The starting design was a 65-residue minibinder of three helices, modelled against a eukaryotic phosphoribosyl-AMP cyclohydrolase.

Starting binder: GENFLEILARQYRRVLREVKKEIRKKLKKGKSDKSVIVEVYKKFAKKYGPILTFLILIALIKQLQ

Target: MEVLFKPTKASEVPIRHDYDQAVSYFVGAAAAGDDIGIKEDKGFAINPWTAVRFENSKTILNADSATAMGEYYFTTLEGTVAKVEYTFQYKRGADGNLKIVVHHSSLPYSP

This is the structural model for those sequences.
């Protein structure tokens, strides 16, 4: 399955265009396995976040897709809050199940 | 029929219920939080894709604490 994925914590392979590259980012190189693991990946999903809060700005609906943009806030074990901006695009996959096909995350501008 | 927003909401709720059930099952087996996250992620990423599965997991973060 193909995706357009640009996470915030990847520098060597900042653009991820398939299932394997996205899996490696979220579970980490070791858990992804030797065949698909990308060394820089520490596993964003296995980081011990204590809370996540979404603040969606707007969702544009089409007949067969939805595109959402907003912010989510990740709280660390120390209580620090990381503000991240997102863009998601939802579509139905060939199997009829809902999929996210575009995920772009960015950090707010920091002068 | 059903418009895309209704499809999205219904399918999101279905995925959330399925993933929550699997998390509870693995936690009952005494698995660590990291192990549960990895196993559940890999199982459902095959069906629902890597990104939606991630969003569902973080929505269920309290079930892992």
């Amino acid at each position: 399955m193909e995706v357009l994925f640009k996470p915030t914590k990847a520098s060597e392979v900042p653009i991820r265009h398939d299932y394997d590259q996205a899996v490696s980012y979220f579970v980490g190189a070791a858990a992804a396995g030797d065949d698909i693991g990308i060394k820089e990946d520490k596993g964003f999903a296995i980081n011990p976040w204590t809370a996540v809060r979404f603040e969606n700005s707007k969702t544009i609906l089409n007949a067969d897709s939805a595109t959402a943009m907003g912010e989510y806030y990740f709280t660390t074990l120390e209580g620090t809050v990381a503000k991240v901006e997102y863009t998601f695009q939802y579509k139905r996959g060939a199997d009829g199940n809902l999929k996210i096909v575009v995920h772009h995350s960015s950090l707010p501008y920091s002068p | 029929g059903e418009n895309f927003l209704e499809i999205l909401a219904r399918q999101y709720r279905r995925v959330l219920r399925e993933v929550k059930k699997e998390i509870r099952k693995k936690l009952k087996k005494g698995k660590s939080d990291k192990s549960v996250i990895v196993e559940v992620y890999k199982k459902f990423a095959k069906k629902y894709g890597p990104i939606l599965t991630f969003l569902i997991l973080i929505a269920l973060i309290k079930q892992l604490q």

Every structure and binding effect described here was computed, and none was measured.

Binder helix 1 laid F4, L8 and Q11 along a target surface that included Y90 and L98. Helix 2 rested Y41 against target V23, F26 and V27. Helix 3 presented I51, F54, L55 and I58 to a largely hydrophobic face of the target. Each variant was built on the best design so far, called the reference, and its substitutions were carried forward only if it became the new reference.

## Variant 1: position 49

The substitution was G to W at position 49, in a binder loop where the glycine only grazed target M1 and K99. The variant was predicted to lose affinity. The tryptophan reached target V3, D18, Y19 and A22, but the binder shifted, and helix 1 lost hydrogen bonds to target G96 and N97. Making room for the ring probably cost more than its contacts returned.

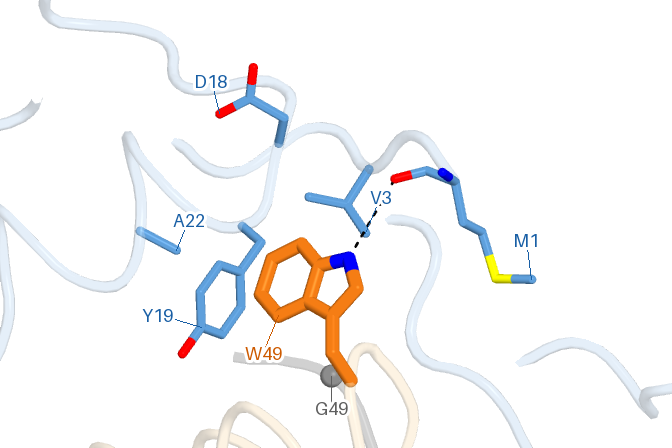
G to W at position 49, with the old residue gray, the new one orange, and target M1, V3, D18, Y19 and A22 blue. Each close-up shows one of several predicted models, with close polar atoms joined by dashes; the discussion ignores those that don't recur across predictions.

## Variant 2: position 4

F to I at position 4 replaced a helix 1 ring lying against target D64, S65, A66, Y90, K91 and R92. Predicted affinity was preserved. Isoleucine kept the D64 to A66 stretch and exchanged the rest for target L98, suggesting that a smaller hydrophobic group could serve here.

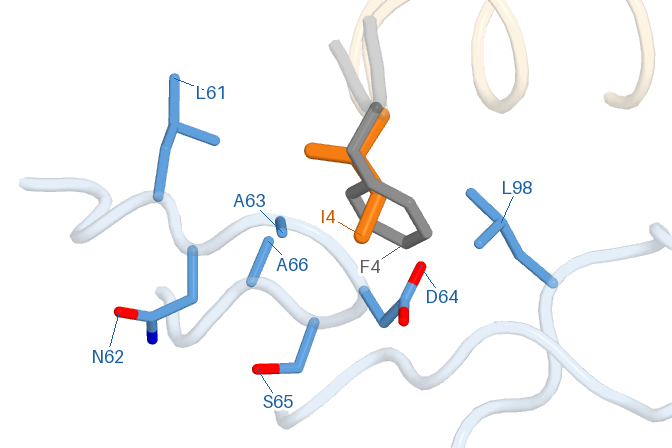
F to I at position 4, with target D64, S65, A66 and L98.

## Variant 3: positions 7 and 54

This variant combined I to V at position 7 with F to I at position 54. Binder I7 had touched target R92, while binder F54 sat among target F26, F44, A45 and F74. In the model, the variant engaged the target far less strongly than the reference did. V7 met target L98 instead, and I54 kept only F26 and A45. Lost aromatic packing was a plausible cause, although neither substitution was tested alone.

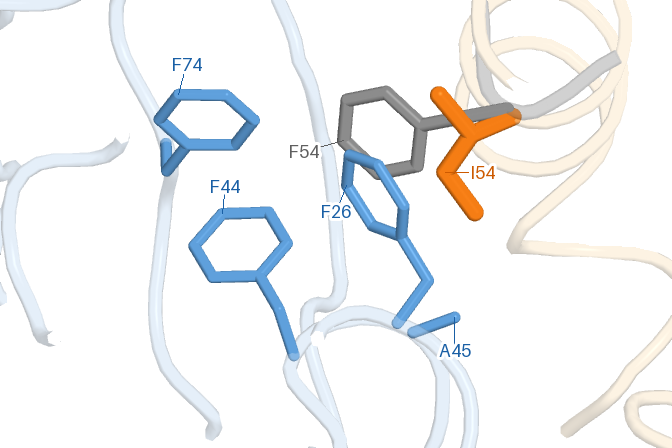
F to I at position 54, with target F26, F44, A45 and F74.

## Variant 4: position 33

D to K at position 33 reversed the charge of a helix 2 residue that had no stable contact with the target. The binder was predicted to grip more tightly, and this variant became the reference. The lysine merely brushed target W49, so direct contacts did not explain the gain. A longer-range electrostatic effect was one possibility.

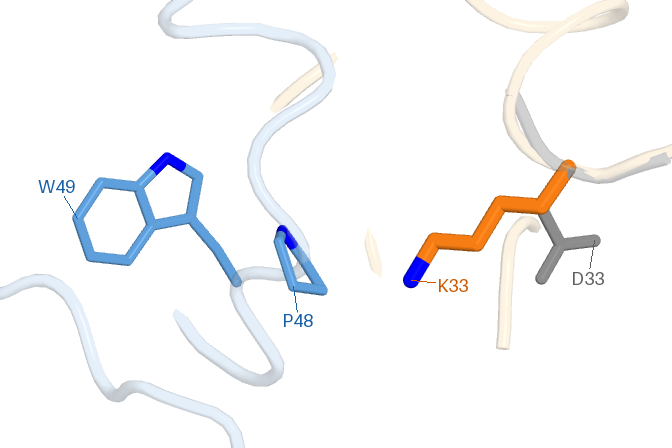
D to K at position 33, with target P48 and W49.

## Variant 5: positions 47 and 58

K to I at position 47 came with I to M at position 58. The backbone of binder K47 had hydrogen-bonded to target K99, and I58 had touched target V52, F54 and F74. The pair was computed to enhance affinity, and both entered the reference. The backbone bond survived, M58 exchanged target F54 for A45, and the binder's own F54 gained target H103. Flexible methionine may have fitted this surface better, but the credit belonged to the pair.

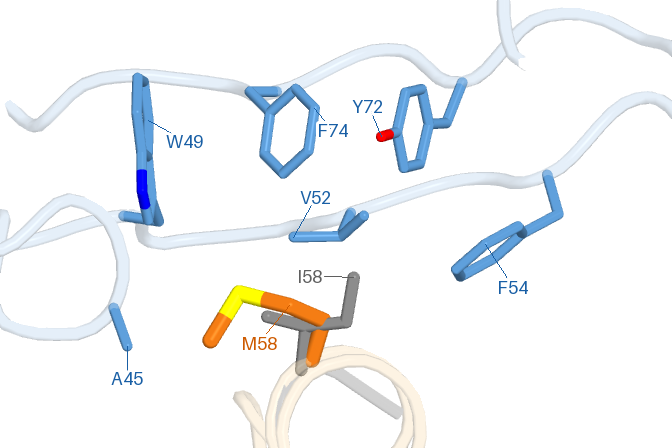
I to M at position 58, with target A45, V52, F54 and F74.

## Variant 6: positions 55 and 58

Helix 3 received L to F at position 55 and M to V at position 58. L55 had lain against target F54, F88 and I100, and M58 against target A45, V52 and F74. The variant lost predicted affinity. F55 gained target Y72 and H103 but left I100, V58 reached only V52, and binder F54 lost H103. Crowding by the new ring, a gap left by valine, or both could have been responsible.

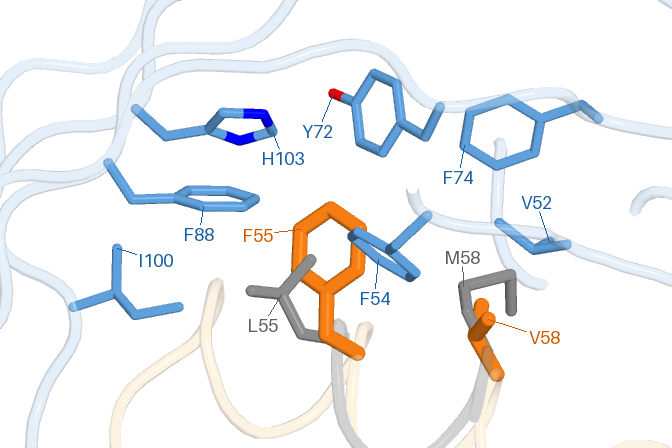
L to F at position 55 and M to V at position 58, with target V52, F54, Y72, F88 and H103.

## Variant 7: position 65

Q to N at position 65 shortened the binder's last residue, which in the reference rested on target T50. Modelled affinity held steady. Asparagine formed a hydrogen bond to the T50 backbone, but at a chain end, where water probably competed, that bond seemed worth little.

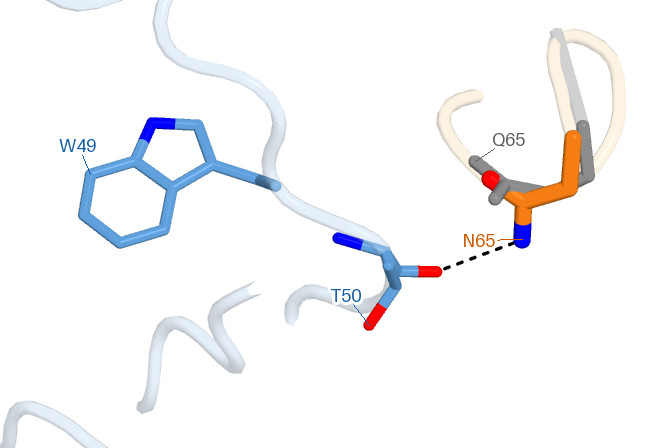
Q to N at position 65, with target W49 and T50.

## Variant 8: position 58

M to R at position 58 changed the side chain touching target A45, V52 and F74. The variant was predicted to engage the target much less strongly than the reference did. Arginine still met V52 and F74 and hydrogen-bonded to the A45 backbone. That bond probably could not repay the cost of stripping water from a charged group in hydrophobic surroundings.

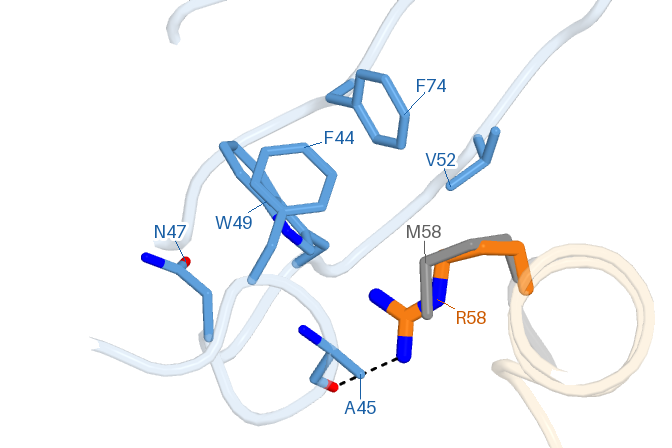
M to R at position 58, with target A45, V52 and F74.

## Variant 9: position 65

Q to E at position 65 put an acid in place of the amide beside target T50. The expected grip was about as tight as that of the reference. Glutamate made no lasting target contact, which suggested that the glutamine had contributed little.

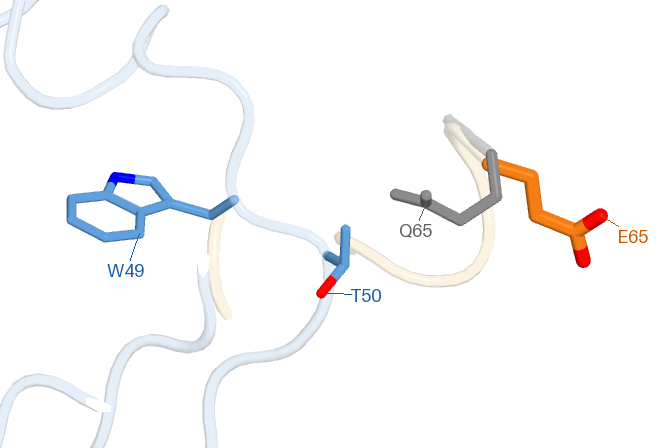
Q to E at position 65, with target W49 and T50.

## Variant 10: positions 7 and 45

I to H at position 7 was paired with A to V at position 45. The old residues had touched target R92 and Y19, respectively. The combination was neutral for predicted affinity. H7 added a hydrogen bond to R92, while V45 leaned on target V23 instead of Y19. The effects may have been small or may have cancelled.

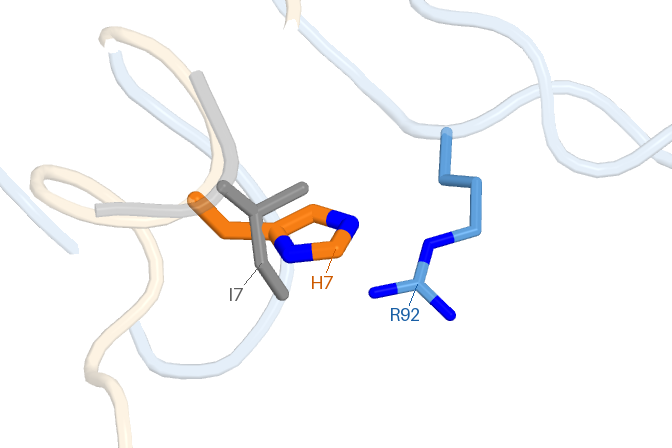
I to H at position 7, with target R92.

## Variant 11: positions 42 and 54

K to H at position 42 accompanied F to I at position 54. K42, in helix 2, had hydrogen-bonded to the backbone of target A31, and binder F54 had contacted target F26, F44, A45, F74 and H103. The variant lost affinity in the model. H42 gave up the bond for glancing contacts, and I54 again kept only F26 and A45. Either loss could have mattered.

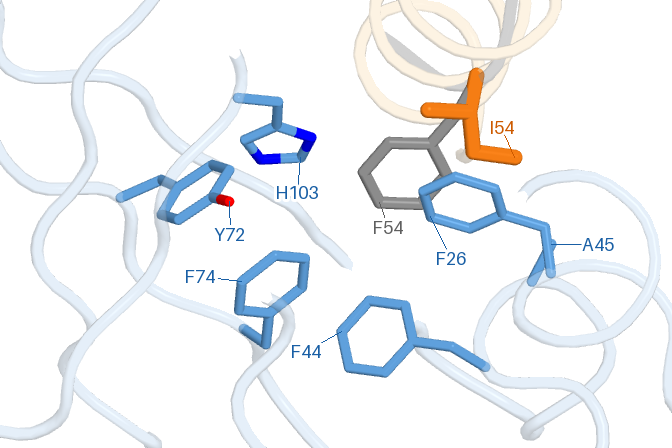
F to I at position 54, with target F26, F44, A45, F74 and H103.

## Variant 12: position 54

F to S at position 54 changed only the binder ring seated among target F26, F44, A45, F74 and H103. Predicted affinity fell. Serine touched just F26, and binder M58 lost target A45. This isolated the position and suggested that a small polar group could not replace a ring filling an aromatic pocket.

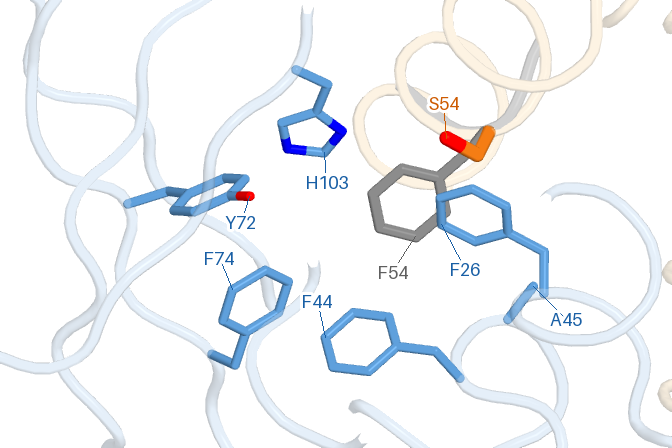
F to S at position 54, with target F26, F44, A45, F74 and H103.

## Variant 13: positions 8 and 51

The substitutions were L to H at position 8 and I to W at position 51. L8 had touched target Y90 and L98, and I51 target V3, F5, I100 and H103. Computed engagement was far weaker than for the reference. H8 kept the same neighbours, and W51 added target A22, F26 and a hydrogen bond to H103, but the binder lost hydrogen bonds to target G96 and K99. Polarity at position 8 or excess bulk at 51 might have explained the result.

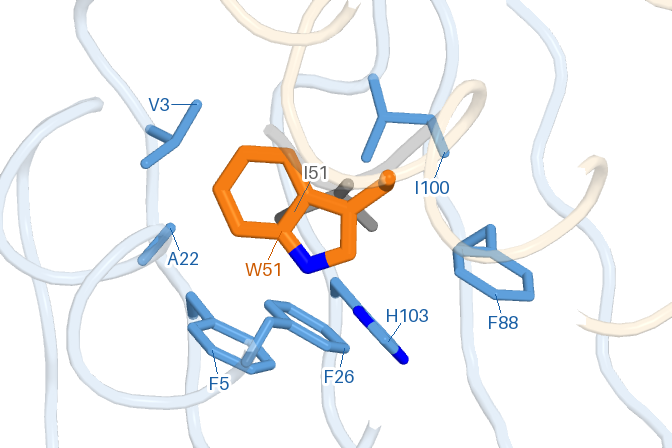
I to W at position 51, with target V3, F5, A22, F26, I100 and H103.

## Variant 14: position 51

I to H at position 51 altered the same helix 3 contact with target V3, F5, I100 and H103. The binder was expected to grip more tightly, and the variant became the reference. Histidine kept those partners, added target F26 and hydrogen-bonded to H103. Nearby, a backbone bond from binder K46 to target Y19 appeared as the one from I47 to target K99 vanished. The compact ring apparently filled the site while offering a polar partner.

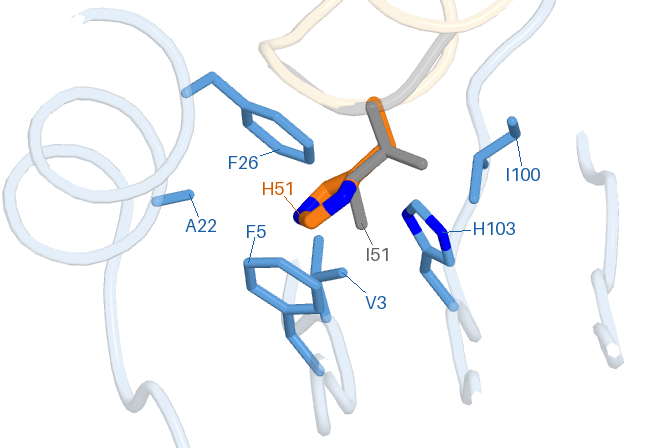
I to H at position 51, with target V3, F5, F26, I100 and H103.

## Variant 15: position 14

R to K at position 14 replaced a helix 1 residue hydrogen-bonded to target N97. The substitution was predicted to be affinity-neutral. Lysine only skimmed N97, so the bond appeared dispensable, at least with the positive charge retained.

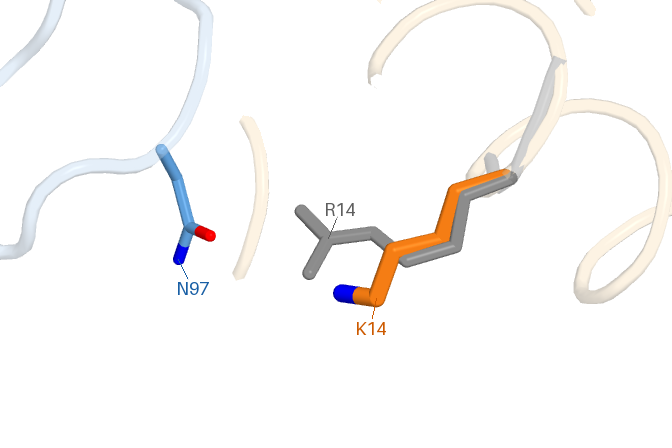
R to K at position 14, with target N97.

## Variant 16: position 65

Q to T at position 65 changed a terminal residue that by now hardly reached target W49 and T50. The variant kept its predicted affinity. Threonine settled against T50, again suggesting that contact at this end counted for little.

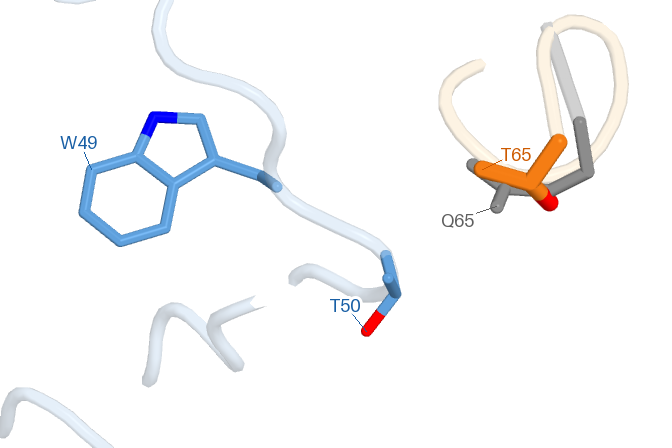
Q to T at position 65, with target W49 and T50.

## Variant 17: position 55

L to I at position 55 moved the branch point of a side chain facing target F54, F88 and I100. Computed affinity was preserved. Isoleucine held the same partners, although binder L52 lost target I100. Similar size and hydrophobicity probably sufficed.

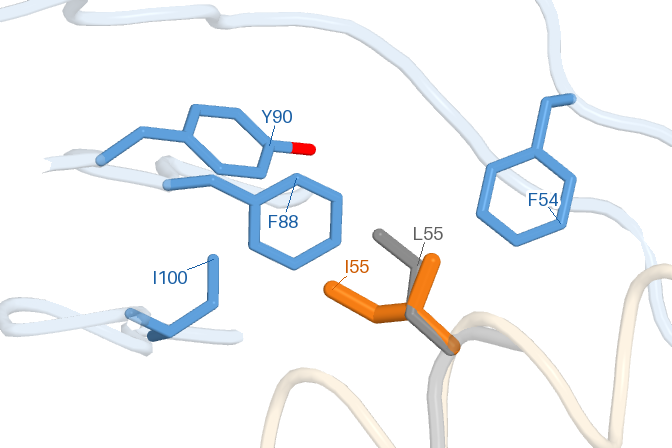
L to I at position 55, with target F54, F88, Y90 and I100.

## Variant 18: position 55

L to M at position 55 placed an unbranched chain where leucine met target F54, F88 and I100. The modelled variant engaged the target about as strongly as the reference did. Methionine retained these contacts and added target Y90, consistent with a site that accepted several medium-sized hydrophobic shapes.

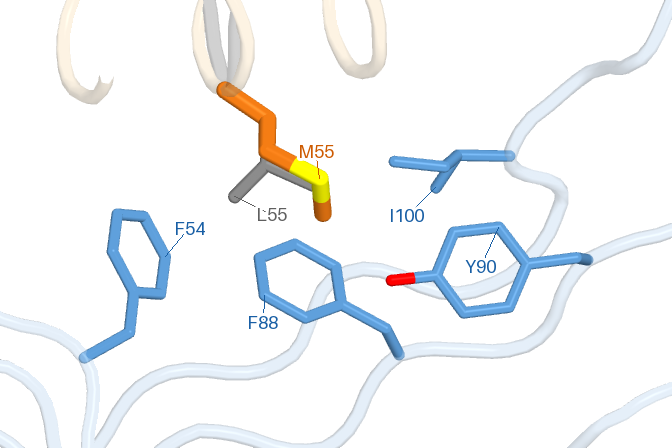
L to M at position 55, with target F54, F88, Y90 and I100.

## Variant 19: position 51

H to T at position 51 replaced the ring that touched target V3, F5, F26 and I100 and hydrogen-bonded to H103. The predicted grip was looser than that of the reference. Threonine still bonded to H103 and gained target F88, but lost V3, F5 and F26. The hydrogen bond thus seemed insufficient without the ring's packing.

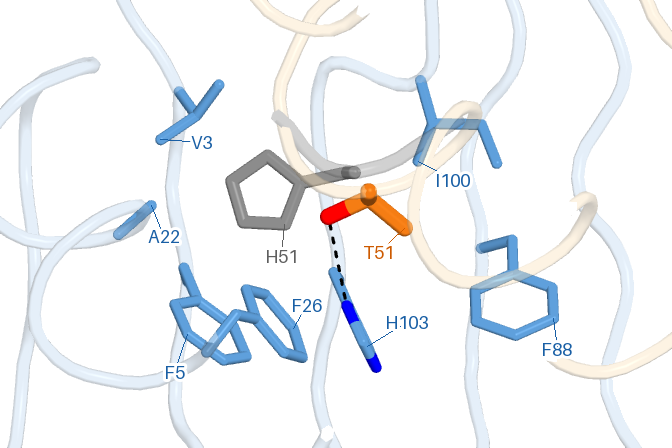
H to T at position 51, with target V3, F5, F26, F88, I100 and H103.

## The resulting design

The best design was variant 14, which carried D to K at position 33, K to I at position 47, I to H at position 51 and I to M at position 58. It was predicted to bind far better than the starting design, and its interface was modelled with confidence.

Final binder: GENFLEILARQYRRVLREVKKEIRKKLKKGKSKKSVIVEVYKKFAKIYGPHLTFLILMALIKQLQ

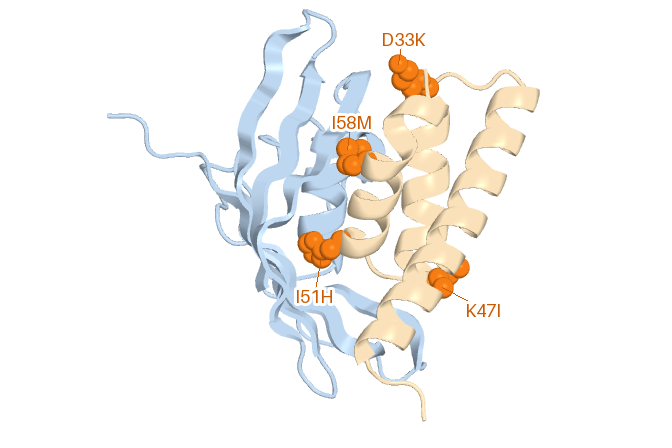
The final complex, with the target pale blue, the binder pale orange and side chains that differ from the start as orange spheres.

## What the target asked of a binder

The predictions favored a closely fitted, mostly hydrophobic helix 3. They preferred histidine at binder position 51, where it both packed and bonded to target H103, and an aromatic phenylalanine at 54. Leucine, isoleucine and methionine served about equally at 55. Methionine at 58 was favored together with isoleucine at 47, and lysine at 33 helped for reasons the contacts left open. Binder L8, Q11 and Y41 flanked this core, though none was tested alone, while positions 4, 14 and 65 tolerated the substitutions tried.

The predictions argued against arginine at binder position 58, small polar residues at 51 or 54, and tryptophan in the loop at 49. Isoleucine at 54, tryptophan at 51 with histidine at 8, and phenylalanine at 55 with valine at 58 were also disfavored, but were seen only in paired substitutions. An added hydrogen bond was no guarantee of better predicted binding, and the models favored one most clearly where the side chain also fitted its pocket.